Engineer: The target is UPF0434 protein PYK22_02866.
Target sequence: MAISKELLEILVCPLCKTKVELKPDGSGLKCAQCKRVYPIRDDIPVMLIDEAQIEDDQPQVSSGTAS
Starting Fv, each chain numbered sequentially from its first residue: VH: QVQLQQSGPDVVRPGVSVKISCKGSGYNITDFFHHWVKQSHAKSLEWIGVIILKFDILKYNQKFKGKAAITVDKSSSTAYLELARLTSEDSAIYYCASQKIPETMEYWGQGTSVTVSS VL: DIVLTQSPATLSVTPGDSVSLSCRASQTLADELHWYQQKSHESPRLLIKYATTLESGIPSRFSGSGSGTDFTLSINSVETEDFGMYFCQQLLFVTSTFGAGTKLELK
Everything said here about structure or binding comes from computed models, not from measurements.

Engineer: Trial 1 makes two substitutions in the starting design, VH F33Y/VL F93T. F33 is in CDR-H1 and only brushes the target's I10. F93 is in CDR-L3 and packs against the target's L7, L11, I44 and P45. What's the predicted binding outcome?

Analyst: A reduction, so the starting design remains the current lead. In the model, T93 keeps only L11 of the four residues F93 touched, while Y33 makes slight contact with L7 and I10. A likely reason is that threonine is too small and polar to replace phenylalanine among greasy side chains, but the trial doesn't separate the two substitutions.

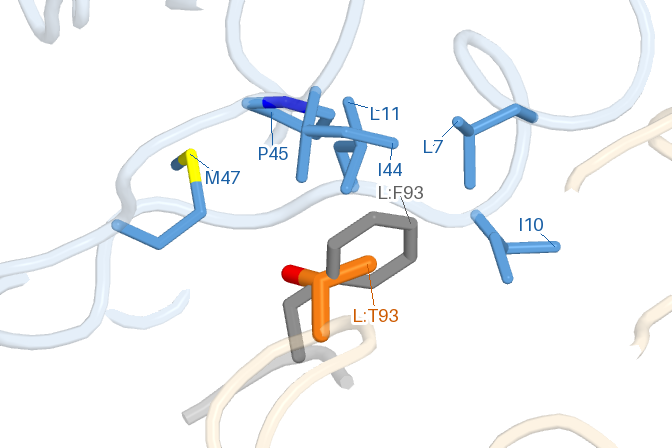
VL F93T, with the old side chain in gray, the new one in orange and the target's residues, including L7, L11, I44 and P45, in blue. Throughout, dashed lines are the polar contacts of just the one model drawn; the text follows the consensus of the predictions, so the two can differ.

Engineer: Trial 2 is VL Q90M, also in CDR-L3. Q90 has no lasting contact with the target. Keep, cut or indifferent?

Analyst: Keep; binding is predicted to improve, and Q90M enters the current lead. M90 doesn't touch the target either. The changes are in its neighbours: L92 gains P14, T95 gains L48, and F93 gains M47 while losing I44. Perhaps methionine subtly resettles the loop, but the contacts alone don't prove that.

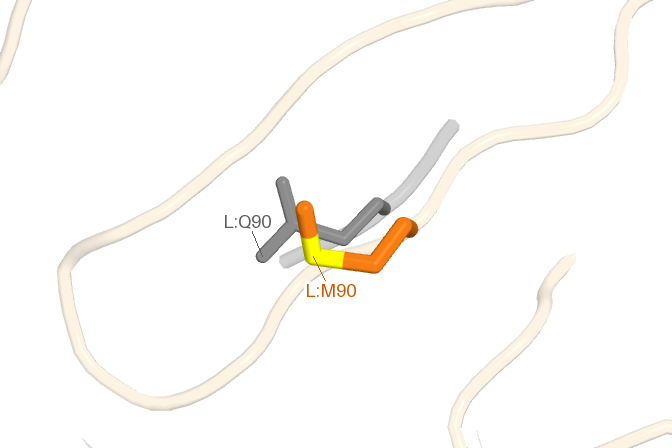
VL Q90M, with no target residue close enough to be drawn.

Engineer: Trial 3 puts VH P102L, in CDR-H3, on that lead. P102 has no steady contact with the target. Summarise the expected consequence for binding.

Analyst: Essentially unaltered binding in the predictions, so P102 stays. L102 does reach the target's I10, as a larger hydrophobic side chain might. That extra contact seems to add little.

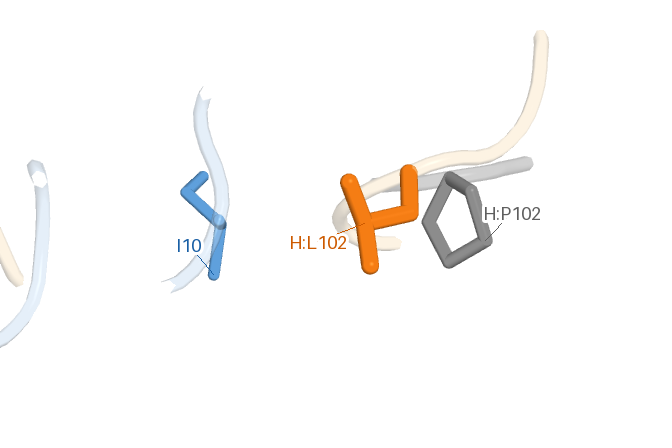
VH P102L beside the target's I10.

Engineer: Trial 4 pairs VH K54G with VL F93L. K54, in CDR-H2, grazes the target's E6. F93 now packs on L7, L11, P45 and M47. Is the interaction likely to be reinforced?

Analyst: No, it's predicted to be badly undermined, and the current lead stands. G54 touches nothing on the target, and L93 keeps only L7 and P45. Further off, VL E32 loses its salt bridge with K17, L92 loses P14 and T95 loses L48. Leucine is greasy but lacks phenylalanine's flat aromatic ring, which may matter here. Losing the lysine near acidic E6 may also hurt, and the pair can't be untangled.

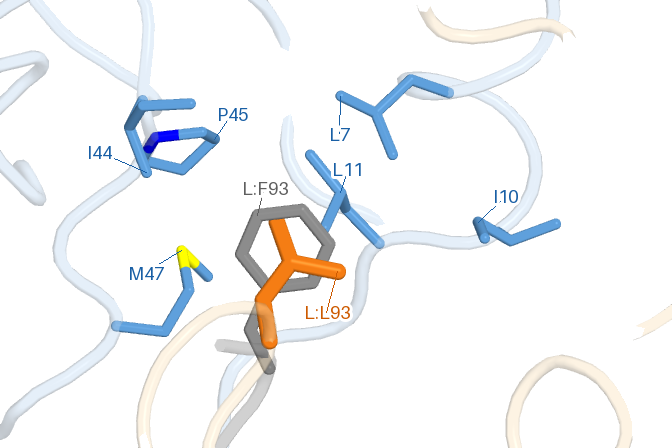
VL F93L among target residues including L7, L11, P45 and M47.

Engineer: Trial 5 is VL V94T, next door in CDR-L3. V94 makes marginal contact with the target's I44. What binding outcome is predicted?

Analyst: No meaningful shift, so V94 remains in the current lead. T94 packs on I44 a little more firmly. Valine and threonine are close in size, which probably explains why the exchange is tolerated.

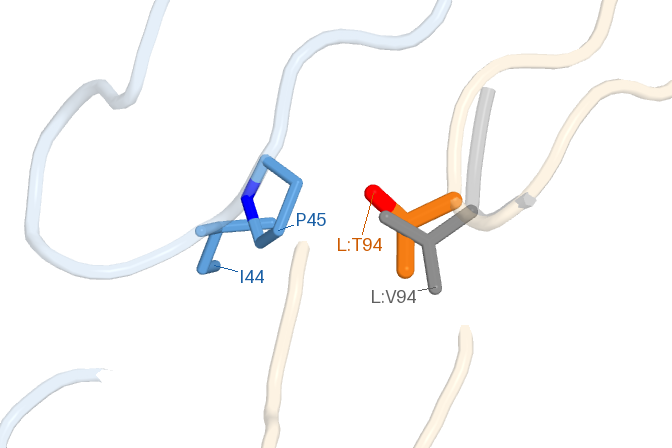
VL V94T near the target's I44 and P45.

Engineer: Trial 6 is VL D31N, in CDR-L1. D31 forms a salt bridge with the target's K17. Give me a call: keep, cut or indifferent?

Analyst: Indifferent; predicted binding is flat, and D31 stays. N31 gives up the negative charge but still hydrogen-bonds to K17. That remaining polar contact may be enough to offset the lost salt bridge.

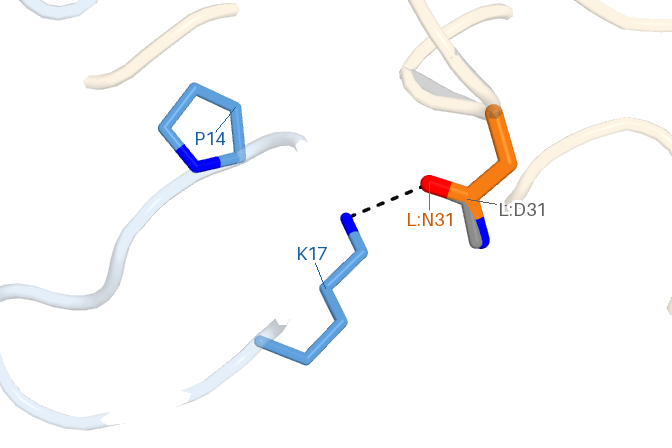
VL D31N beside the target's P14 and K17.

Engineer: Trial 7 is VH F55R, in CDR-H2. F55 packs against the target's E6, L7 and I10. Summarise the modelled effect on binding.

Analyst: Greatly reduced binding, so the current lead keeps F55. R55 abandons all three residues, hydrogen-bonding instead to the backbone of the target's A2 and packing on S4. On the light chain, T28 loses I49, A30 loses L15 and L92 loses P14. This substitution was made alone, so the drop belongs to it. The likely cause is a charged side chain replacing an aromatic one that sat against L7 and I10.

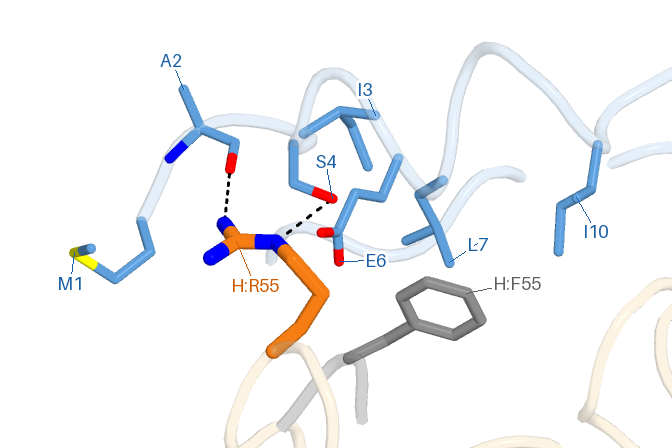
VH F55R among target residues including A2, S4, E6, L7 and I10.

Engineer: Trial 8 is VL E32Y, in CDR-L1. E32 forms a salt bridge with the target's K17. Is the interaction likely to be reinforced?

Analyst: Yes, the predictions have it reinforced, and E32Y joins Q90M in the current lead. Y32 packs on both P14 and K17 and hydrogen-bonds to K17, although nearby A30 loses L15. Tyrosine plausibly suits this spot because it offers an aromatic surface to proline and lysine while keeping a polar group for K17.

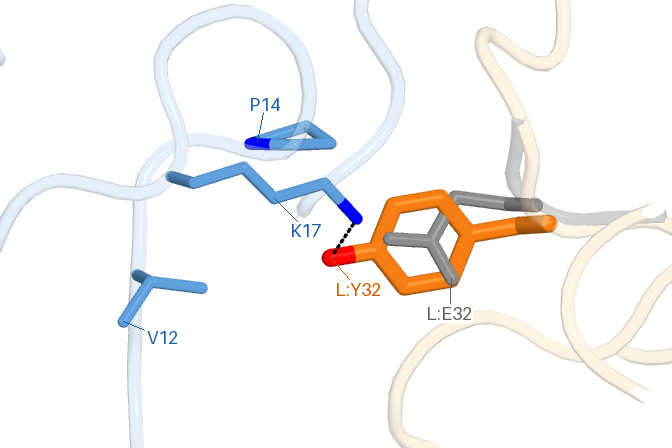
VL E32Y beside the target's V12, P14 and K17.

Engineer: Trial 9 tests VL Y32F/F93L on that lead. Y32 has the P14 and K17 contacts you just described, and F93 packs on L7, L11, P45 and M47. What's the predicted binding outcome?

Analyst: A large reduction; both substitutions are dropped. F32 still packs on P14 and K17 but has no hydroxyl, and its hydrogen bond to K17 is gone. L93 keeps L7, L11 and P45 but loses M47. L92 also lets go of P14 and M47, and T95 of L48, while the backbone of T28 gains a hydrogen bond to D50. Either substitution could be responsible, though this is the second pair containing F93L to fall sharply.

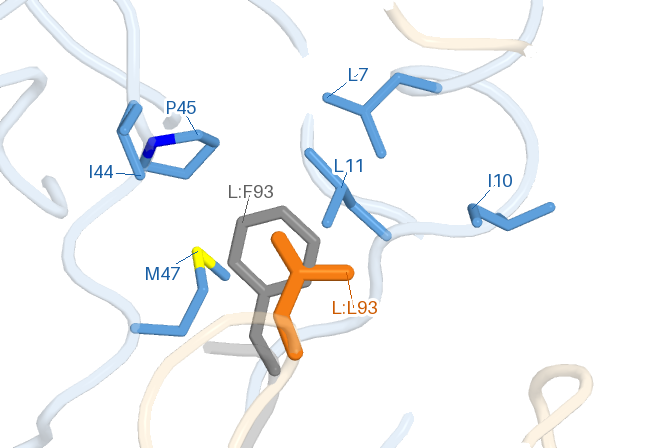
VL F93L among target residues including L7, L11, P45 and M47.

Engineer: Trial 10 combines VH H34N with VL L92I. H34, in CDR-H1, has no steady contact with the target. L92, in CDR-L3, packs on P14, M47 and L48. Keep, cut or indifferent?

Analyst: Keep; binding is predicted to improve, and both substitutions enter the current lead. N34 still makes no lasting contact with the target, and I92 holds M47 and L48 but gives up P14. Isoleucine preserves the greasy character that M47 and L48 seem to favor. The contacts don't account for the gain, though, and the trial can't say which substitution brings it.

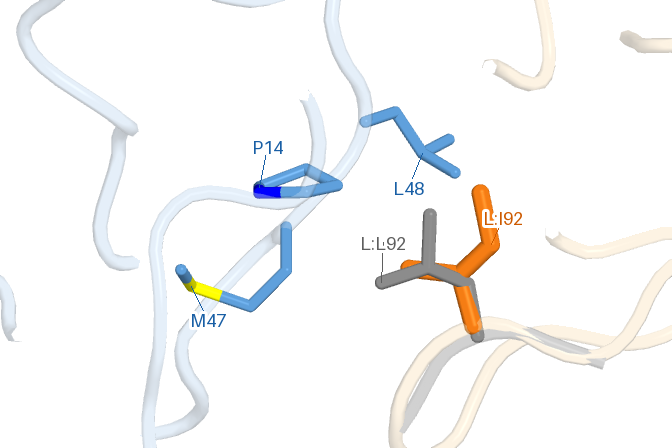
VL L92I beside the target's P14, M47 and L48.

Engineer: Trial 11 joins VH F55H with VL A30Y. F55 packs on the target's E6, L7 and I10, while A30, in CDR-L1, lightly touches P14, L15 and I49. Summarise the likely consequence for binding.

Analyst: Much weaker binding is predicted, so neither is carried forward. H55 still reaches E6, L7 and I10, and Y30 packs on L15. VH I57 and K59 even pick up L7 and I44, so a count of partners would miss this result. Histidine is more polar than phenylalanine, which may suit L7 and I10 less well, but the bulky Y30 could equally be at fault.

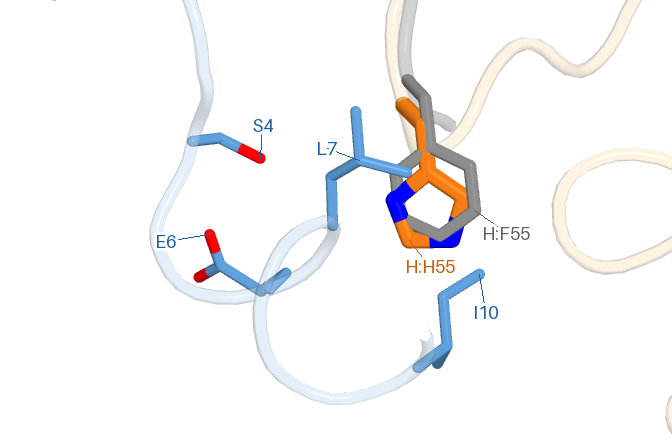
VH F55H beside the target's S4, E6, L7 and I10.

Engineer: Trial 12 is VL T95S, in CDR-L3. T95 packs on the target's L48. Is the interaction likely to be reinforced?

Analyst: No, it's likely left as it is, and T95 stays in the current lead. S95 also packs on L48 in the model. The two side chains are both small and carry a hydroxyl, so the loss of one methyl group appears to cost little.

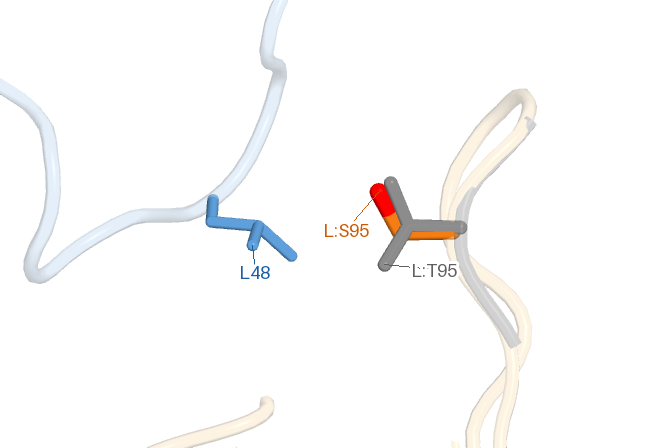
VL T95S beside the target's L48.

Engineer: Trial 13 returns to CDR-L1 with VL Y32K. Y32 packs on P14 and K17 and hydrogen-bonds to K17. What outcome do the predictions give?

Analyst: A reduction, so Y32 is retained. K32 still packs on P14 but loses K17 altogether, while A30 gains L15. The probable reason is charge: lysine facing the target's own lysine should be repelled, and it has no aromatic ring to offer.

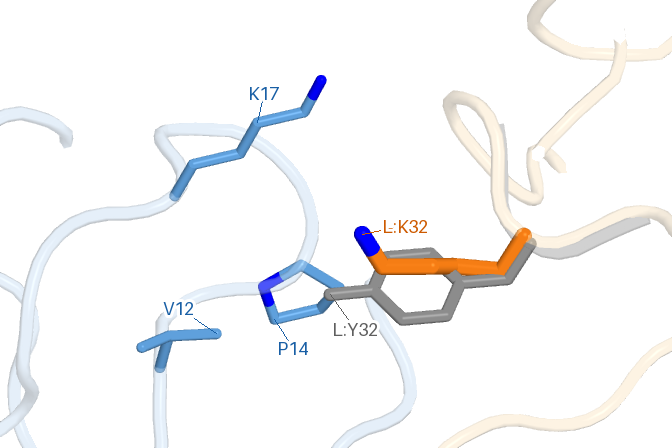
VL Y32K beside the target's V12, P14 and K17.

Engineer: Trial 14 pairs VH D56P with VL L29Q. D56, in CDR-H2, has no steady contact with the target. L29, in CDR-L1, slightly touches I49. Keep, cut or indifferent?

Analyst: Cut; binding is predicted to be far worse. P56 has no lasting contact, yet Q29 packs on L48 and hydrogen-bonds to D50 and to the backbone of I49. VH I57 also gains L7, while T28 loses I49. On contacts alone this might look favorable, so they don't explain the fall. Proline can stiffen or distort a loop, but the trial can't show whether it is to blame.

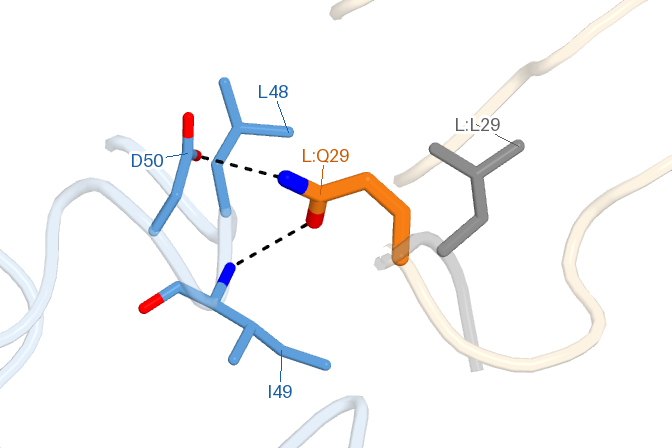
VL L29Q beside the target's L48, I49 and D50.

Engineer: Trial 15 is VH I101L, in CDR-H3. I101 packs on the target's I10. Summarise the predicted effect on binding.

Analyst: Unaltered binding, so I101 stays. L101 packs on I10 as well. Both are greasy side chains of the same size, and this contact seems to accept either.

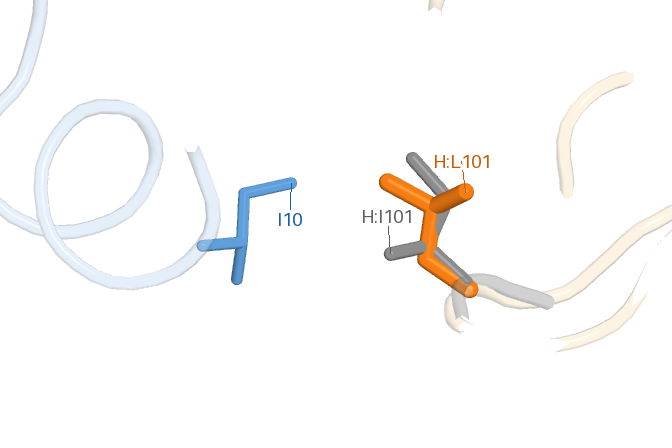
VH I101L beside the target's I10.

Engineer: Which design finishes as the overall best?

Analyst: The lead from trial 10, carrying VL Q90M, VL E32Y, VH H34N and VL L92I. It is predicted to bind far better than the starting design, and its modelled interface is confident.
Final Fv: VH: QVQLQQSGPDVVRPGVSVKISCKGSGYNITDFFNHWVKQSHAKSLEWIGVIILKFDILKYNQKFKGKAAITVDKSSSTAYLELARLTSEDSAIYYCASQKIPETMEYWGQGTSVTVSS VL: DIVLTQSPATLSVTPGDSVSLSCRASQTLADYLHWYQQKSHESPRLLIKYATTLESGIPSRFSGSGSGTDFTLSINSVETEDFGMYFCQMLIFVTSTFGAGTKLELK

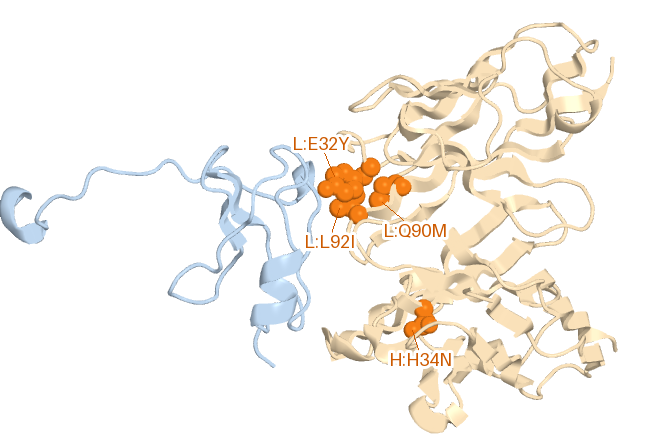
The whole final complex, with the target in pale blue, the binder in pale orange and the side chains that differ from the start as orange spheres.

Engineer: So what does this target want from a binder?

Analyst: The predictions favor greasy side chains against its hydrophobic surface, plus a polar partner for K17. On the heavy chain, F55 covers E6, L7 and I10. Arginine there is strongly disfavored, and histidine fell in a pair. I101 supports it at I10, where leucine serves equally well.

On the light chain, F93 sits among L7, L11, P45 and M47. Every trial that replaced it lost ground, but always alongside another substitution, so keeping phenylalanine is a well-supported caution, not an isolated finding. Beside it, I92 covers M47 and L48, and a small residue at 95, threonine or serine, rests on L48.

At K17, position 32 favors tyrosine, which combines aromatic packing with a hydrogen bond. It is predicted to beat glutamate's salt bridge, while lysine should be avoided. Phenylalanine there remains unresolved because it was tried only with F93L. Position 31 can be aspartate or asparagine.

Engineer: And where do the contacts mislead?

Analyst: Q90M helps without touching the target, while D56P/L29Q gains hydrogen bonds and is still predicted to fail badly. New contacts are worth having only if the rest of the interface holds.